Biochemist: The target is 3-hydroxyanthranilate 3,4-dioxygenase: MTLPQPINFPKWIEENQHLLKPPVGNKTLVVGDDYIVQVVGGPNARTDYHVDPYEEWFYQLEGTMHVNVIDDDGAPRRVEIRAGETWLLPRDVPHSPQRPEAGSIGLVVERIREEGLLEKFQWYCPNCAALVHETELQVRDIVRDLPPVFNAFYADEQARTCPKCGTVHPGKAAPPETGTRPGTTERPGRP

The starting design is a 90-residue minibinder: MDSRLPLLYADEEEIEEFLDEFAERFEEEYGRPLTDDQFDQLRDYVYGLAEDLDSDQDIDTDVLFYYLGQEFADGNSLSDYLQYSSDDNQ

Backbone model:
Amino acid sequence: MTLPQPINFPKWIEENQHLLKPPVGNKTLVVGDDYIVQVVGGPNARTDYHVDPYEEWFYQLEGTMHVNVIDDDGAPRRVEIRAGETWLLPRDVPHSPQRPEAGSIGLVVERIREEGLLEKFQWYCPNCAALVHETELQVRDIVRDLPPVFNAFYADEQARTCPKCGTVHPGKAAPPETGTRPGTTERPGRP
Amino acid sequence: MDSRLPLLYADEEEIEEFLDEFAERFEEEYGRPLTDDQFDQLRDYVYGLAEDLDSDQDIDTDVLFYYLGQEFADGNSLSDYLQYSSDDNQ
């Protein structure tokens, strides 16, 4: 067995910078036996919240991101992660990463999902913070599994209607507008 | 039209249909057609992505149109979206 060689991370970023911006926005750096390391650029925005049965570890190399979360009391909170900072997301916390800055670069480390692991995706009312919609599935292939589920919700105005206050959730995030370069859509359900 | 094109799984016919739909959408939105050079840049970019993407990467076609349409409308090249793999700096 040959040991993997170290990766020169600055050089890897230079070689992949075209993928760390719209319309792609991310690339996997490492696939281990137990962990995946992803590199995520910006800008981008999303409206879904992911409920991951496992922890996720964040590190911002350049620029600032924030993670919208729903706390134990059901209240929305915002966790800012600036360049040079790391953050451990506990399991089962609904979270929605936001990366508004062009040129931002972050790492996300997460566990390899075992067969049969269920994950949740949620949408919350922008007016009253009530849960509007939730779906649960095993994600085997994010490119194939998530878009049909997300698109079904986005197309269904009744499903997007808040059961508490009647506000209609906007559905899919609009691409961020910027003075220079807009962000990319992140993969659904992943930081 | 489906706003999702998972390029990893698209065959050549699906990609060419997307390129034609992009061009039609551009003309509707901006009131003029893509130039032949702009269409060639779009084609090169999309086929290049199909080769570069890993199995867990995807393109939202609305996002792609939003950003690339603005670049073409502004008269910009797609150089910021392309990998510099050739020695064309000369």

Where do they meet?

Structural biologist: The binder covers a target loop containing Pro22, Pro23 and Val24, the neighbouring strands, a helical patch around Val143, and the loop carrying Lys172 and Pro175. Every structure and binding outcome here is computed; none is measured.

Biochemist: What does Leu49Lys do in the binder's second helix?

Structural biologist: The predicted effect is negative, so the starting design remains the parent, our best so far. Leu49 rests against target Val24, whereas lysine finds no lasting partner and the binder docks differently. A charged tip probably suits this nonpolar spot poorly.

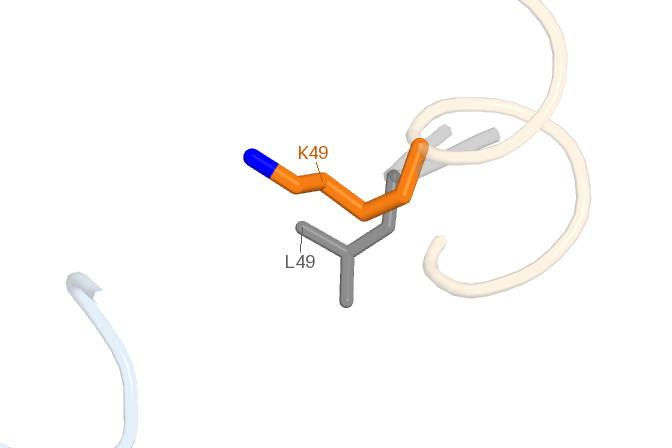
Leu49Lys, with the old binder laid onto the new pose: old side chains are gray, new ones orange and target residues blue, though none is near enough here. Each close-up shows one of several predicted models, with close polar atoms joined by dashes; the text follows the consensus of the predictions, so the two can differ.

Biochemist: And Asp60Ser, in the loop before helix 3?

Structural biologist: A large predicted loss. Asp60 forms a salt bridge with target Lys172, and the serine variant cannot be placed reliably. Short, neutral serine cannot replace that charge pair, which may help anchor the binder.

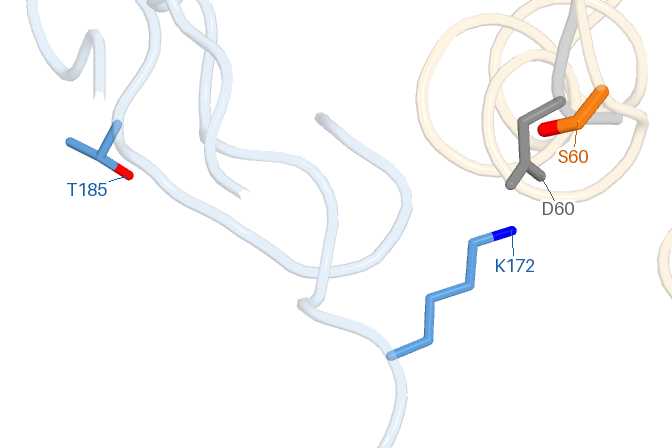
Asp60Ser, with target Lys172 and Thr185.

Biochemist: What about Gln83Glu, in the C-terminal loop?

Structural biologist: It ranks about level, and the parent stays. Gln83 lies against target His18 and hydrogen-bonds to the backbone of target Glu15. Glutamate keeps neither contact, but the pose shifts and others may compensate, including binder Tyr67 against target Pro23.

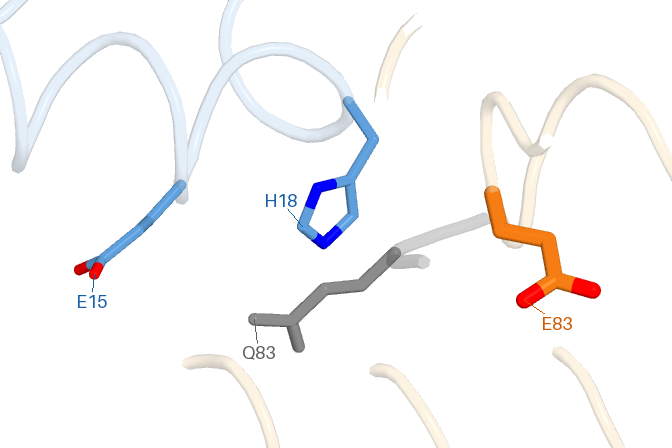
Gln83Glu, with target Glu15 and His18.

Biochemist: How does Tyr67His fare, in helix 3?

Structural biologist: It scores far below the parent. Tyr67 packs against target Pro22 and Pro175 and hydrogen-bonds to the Pro176 backbone. With histidine, no dependable docking emerges. Aromatic faces pair well with proline rings, and the smaller, more polar imidazole probably cannot span these partners.

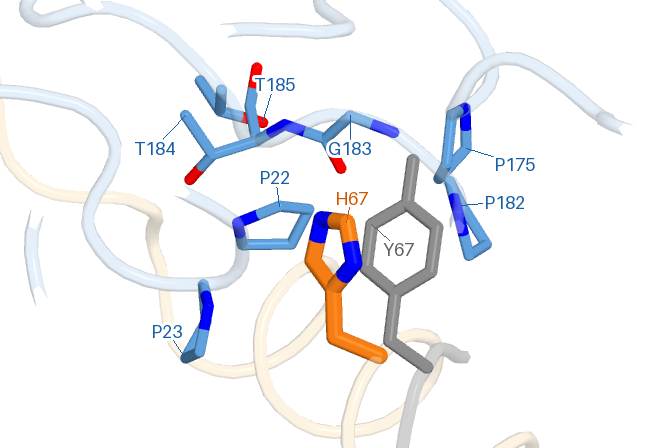
Tyr67His laid onto the parent's pose, with target residues including Pro22, Pro23 and Pro175.

Biochemist: And Gln83Ile?

Structural biologist: Essentially no predicted change, so it is not kept. Isoleucine loses the hydrogen bond to target Glu15 and only grazes His18 as the pose shifts. The glutamine's contacts appear dispensable.

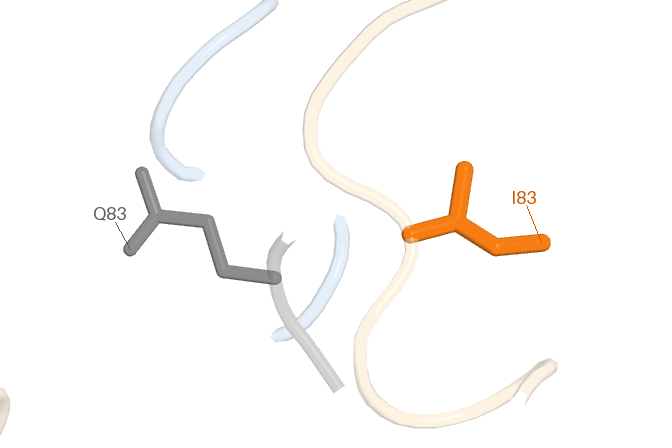
Gln83Ile, with the old binder laid onto the new pose and no target residue near enough to draw.

Biochemist: What comes of Asp74Asn, in helix 3?

Structural biologist: A predicted gain, making this variant the parent. The mutation removes a negative charge, but neither residue steadily touches the target, so the contacts do not explain the result.

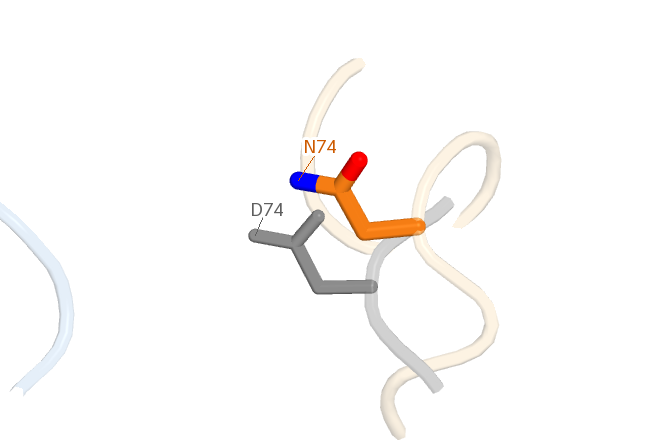
Asp74Asn, with no target residue near enough to draw.

Biochemist: What about Asp60Trp + Tyr66Asn + Tyr67Val?

Structural biologist: That is a far poorer predicted binder, with no trustworthy placement. It removes the carboxylate paired with target Lys172 and both rings lying on target Pro175. This variant cannot apportion the damage, though single mutations already show that positions 60 and 67 are sensitive.

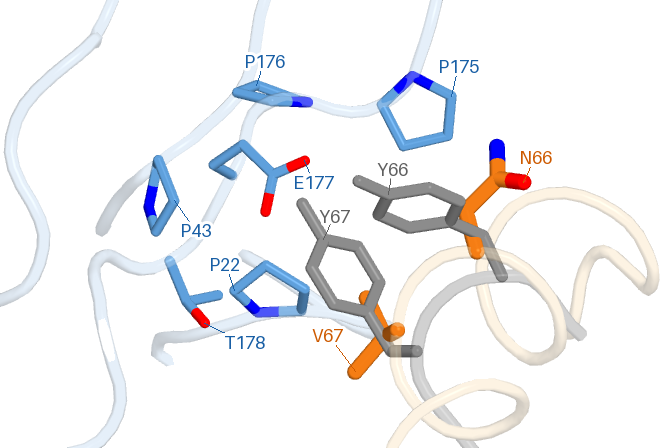
Tyr67Val + Tyr66Asn laid onto the parent's pose, with target residues including Pro22, Pro175 and Pro176.

Biochemist: And Tyr67Gly alone?

Structural biologist: It ranks far lower, and its docking is uncertain. Glycine leaves no side chain to meet the target's prolines. Together with the histidine result, this suggests the site needs tyrosine's broad ring, its hydroxyl, or both.

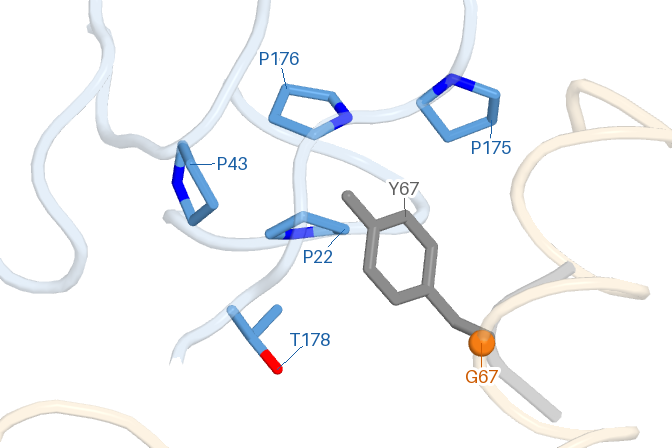
Tyr67Gly laid onto the parent's pose, with target residues including Pro22, Pro175 and Pro176.

Biochemist: How about Leu49Trp + Ser55Ile + Tyr84Leu?

Structural biologist: The predicted effect is strongly negative. Trp49 still meets target Val24. In the binder's loops, position 55 trades a glancing contact with target Val143 for equally light ones with Thr28 and Val31, and position 84 stops brushing target His18. The shifted pose puts binder Asp56 near target Asp141. Charge repulsion or tryptophan's bulk could contribute, but no mutation can be singled out.

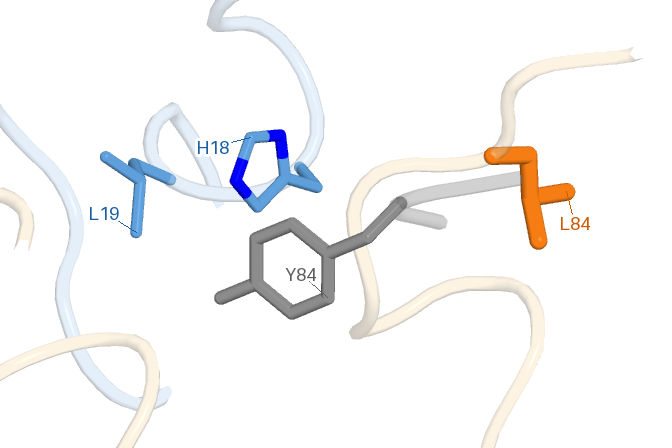
Tyr84Leu, with target His18 and Leu19.

Biochemist: What does Gln57Phe do, in the loop between helices 2 and 3?

Structural biologist: It scores below the parent. Gln57 hydrogen-bonds to the backbone of target Asn26 and leans on Lys27. Phenylalanine's ring cannot make that bond and merely skims target Asn26 and Val143. The pose shifts, and binder Asp54 loses its salt bridge to target Lys27. A polar side chain seems better matched to this strand.

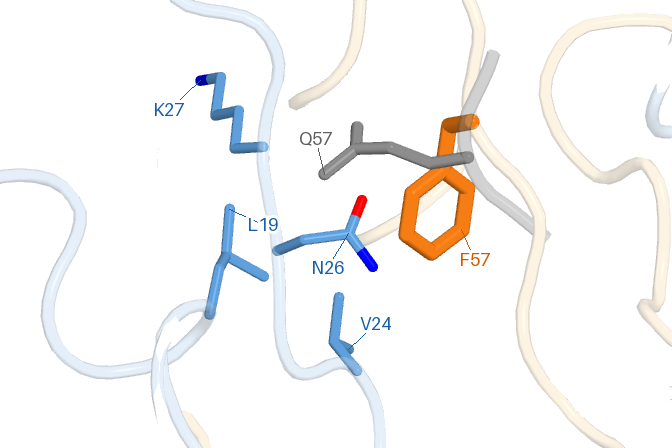
Gln57Phe, with target Leu19, Val24, Asn26 and Lys27.

Biochemist: And Arg4Tyr + Leu7Phe + Gln83Gly, all in loops?

Structural biologist: The ranking hardly moves, so the parent stays. Tyr4 keeps arginine's contact with target Pro147 and adds packing and a hydrogen bond at Val143. Position 7 has no steady contact either way, while Gly83 barely reaches target His18. Binder Leu49 also slips off target Val24, so gains and losses may cancel.

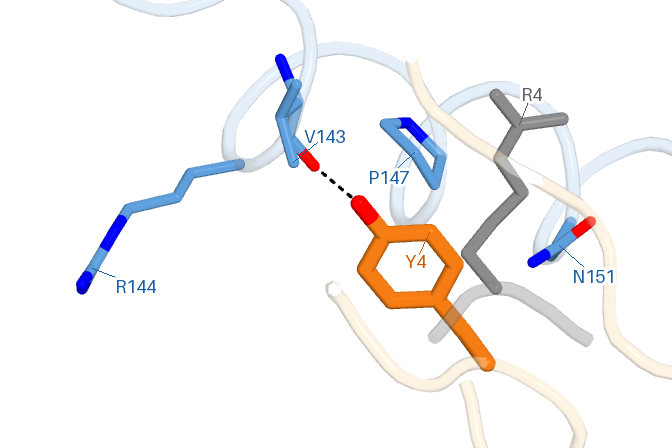
Arg4Tyr, with target Val143, Arg144, Pro147 and Asn151.

Biochemist: What about Tyr81Leu, in the C-terminal loop?

Structural biologist: A predicted loss. Both side chains sit against target Pro23, so the contacts offer no clear explanation. A flat ring may simply cover proline better than a branched chain does.

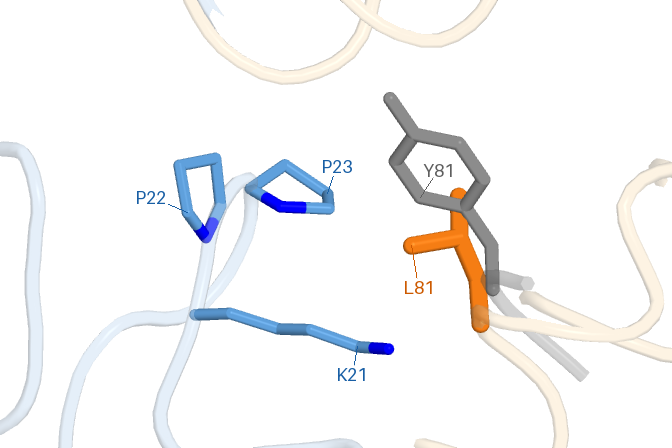
Tyr81Leu, with target Lys21, Pro22 and Pro23.

Biochemist: How does Asp56Tyr fare, in the loop after helix 2?

Structural biologist: It is a better predicted binder and becomes the parent. Aspartate hydrogen-bonds to target Thr28 and Gln38. Tyrosine instead packs against target Ile36 and bonds through its own backbone to target Asn26. Meanwhile, binder Asp54 exchanges its salt bridge with target Lys27 for a hydrogen bond to Thr28. Covering nonpolar surface plausibly pays more here than holding a charge at the interface.

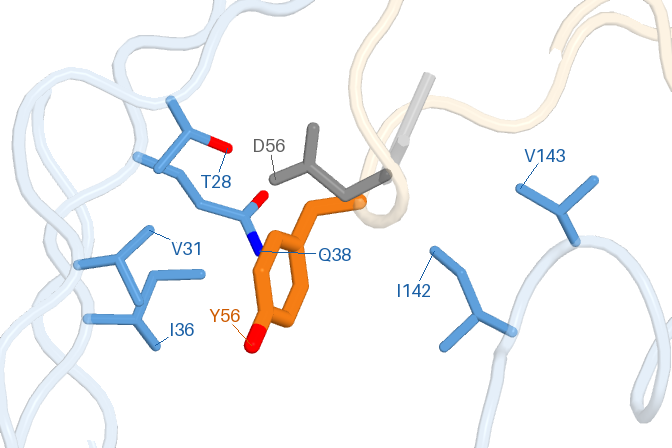
Asp56Tyr, with target residues including Thr28, Ile36, Gln38 and Ile142.

Biochemist: And Arg4Tyr + Asp52Glu + Asp58Phe?

Structural biologist: The predicted effect is positive, and all three carry forward. Arg4 has no steady contact in the parent, whereas Tyr4 lies against target Pro147, Phe150 and Tyr154, hydrogen-bonding to the last. Both aspartates only graze the target. The longer Glu52, in helix 2, hydrogen-bonds to target His18 and rests on it and Leu19. Loop residue Phe58 settles onto target Ile142, Val143, Leu146 and Pro147.

The two rings probably suit that hydrophobic helical face, although no mutation earns the credit alone. The gain comes despite binder Tyr67 losing contact with target Pro23 and Pro175.

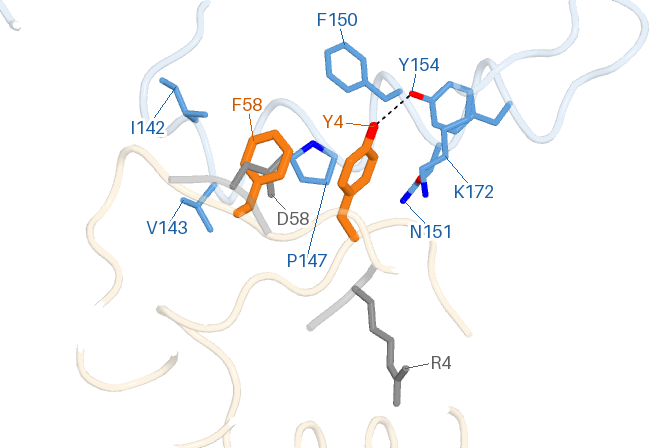
Asp58Phe + Arg4Tyr, with target residues including Ile142, Val143, Pro147, Phe150 and Tyr154.

Biochemist: What does Asp54Glu do, in the loop after helix 2?

Structural biologist: It scores about even with the parent and is not kept. A salt bridge to target Lys27 replaces the hydrogen bond to Thr28, while binder Phe58 loses touch with target Leu146. Either polar arrangement seems acceptable.

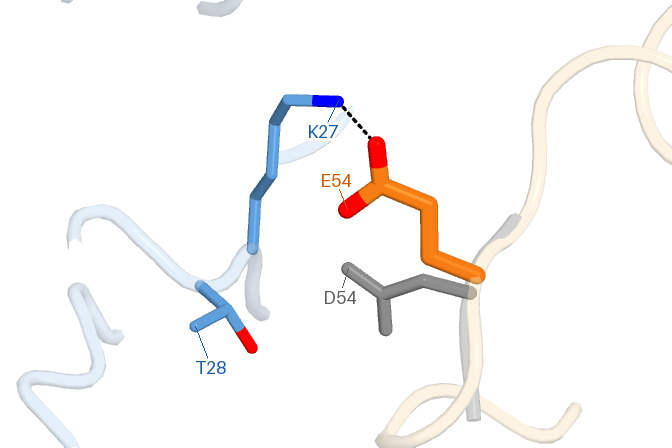
Asp54Glu, with target Lys27 and Thr28.

Biochemist: Which design ranks highest overall?

Structural biologist: The one carrying Arg4Tyr + Asp52Glu + Asp56Tyr + Asp58Phe + Asp74Asn. It is a far better predicted binder than the start, with a confidently modelled interface.

Its sequence is: MDSYLPLLYADEEEIEEFLDEFAERFEEEYGRPLTDDQFDQLRDYVYGLAEELDSYQFIDTDVLFYYLGQEFANGNSLSDYLQYSSDDNQ

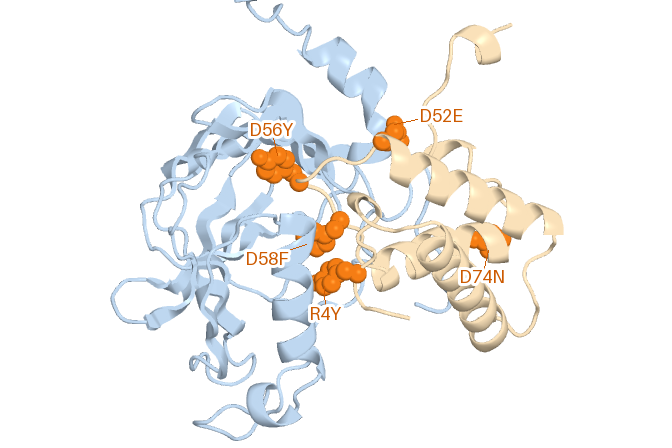
The whole final complex, with the target pale blue, the binder pale orange and side chains that differ from the start as orange spheres.

Biochemist: So what does this target want from a binder?

Structural biologist: The predictions favor aromatic rings on its prolines and nonpolar patches: binder Tyr67 and Tyr81 at target Pro22 and Pro23, and binder Tyr56 at target Ile36. They also favor, as a group with Glu52, binder Tyr4 and Phe58 along the target's Ile142 to Tyr154 surface.

Around those rings, they favor binder Asp60 opposite target Lys172, a hydrogen-bonding Gln57 beside target Asn26, and nonpolar Leu49 near target Val24. Binder Asn74 is preferred for unclear reasons, position 54 accepts either acid, and position 83 is tolerant. They disfavor shrinking the binder's tyrosines at 67 or 81, removing the acid at 60, or placing lysine at 49 or phenylalanine at 57.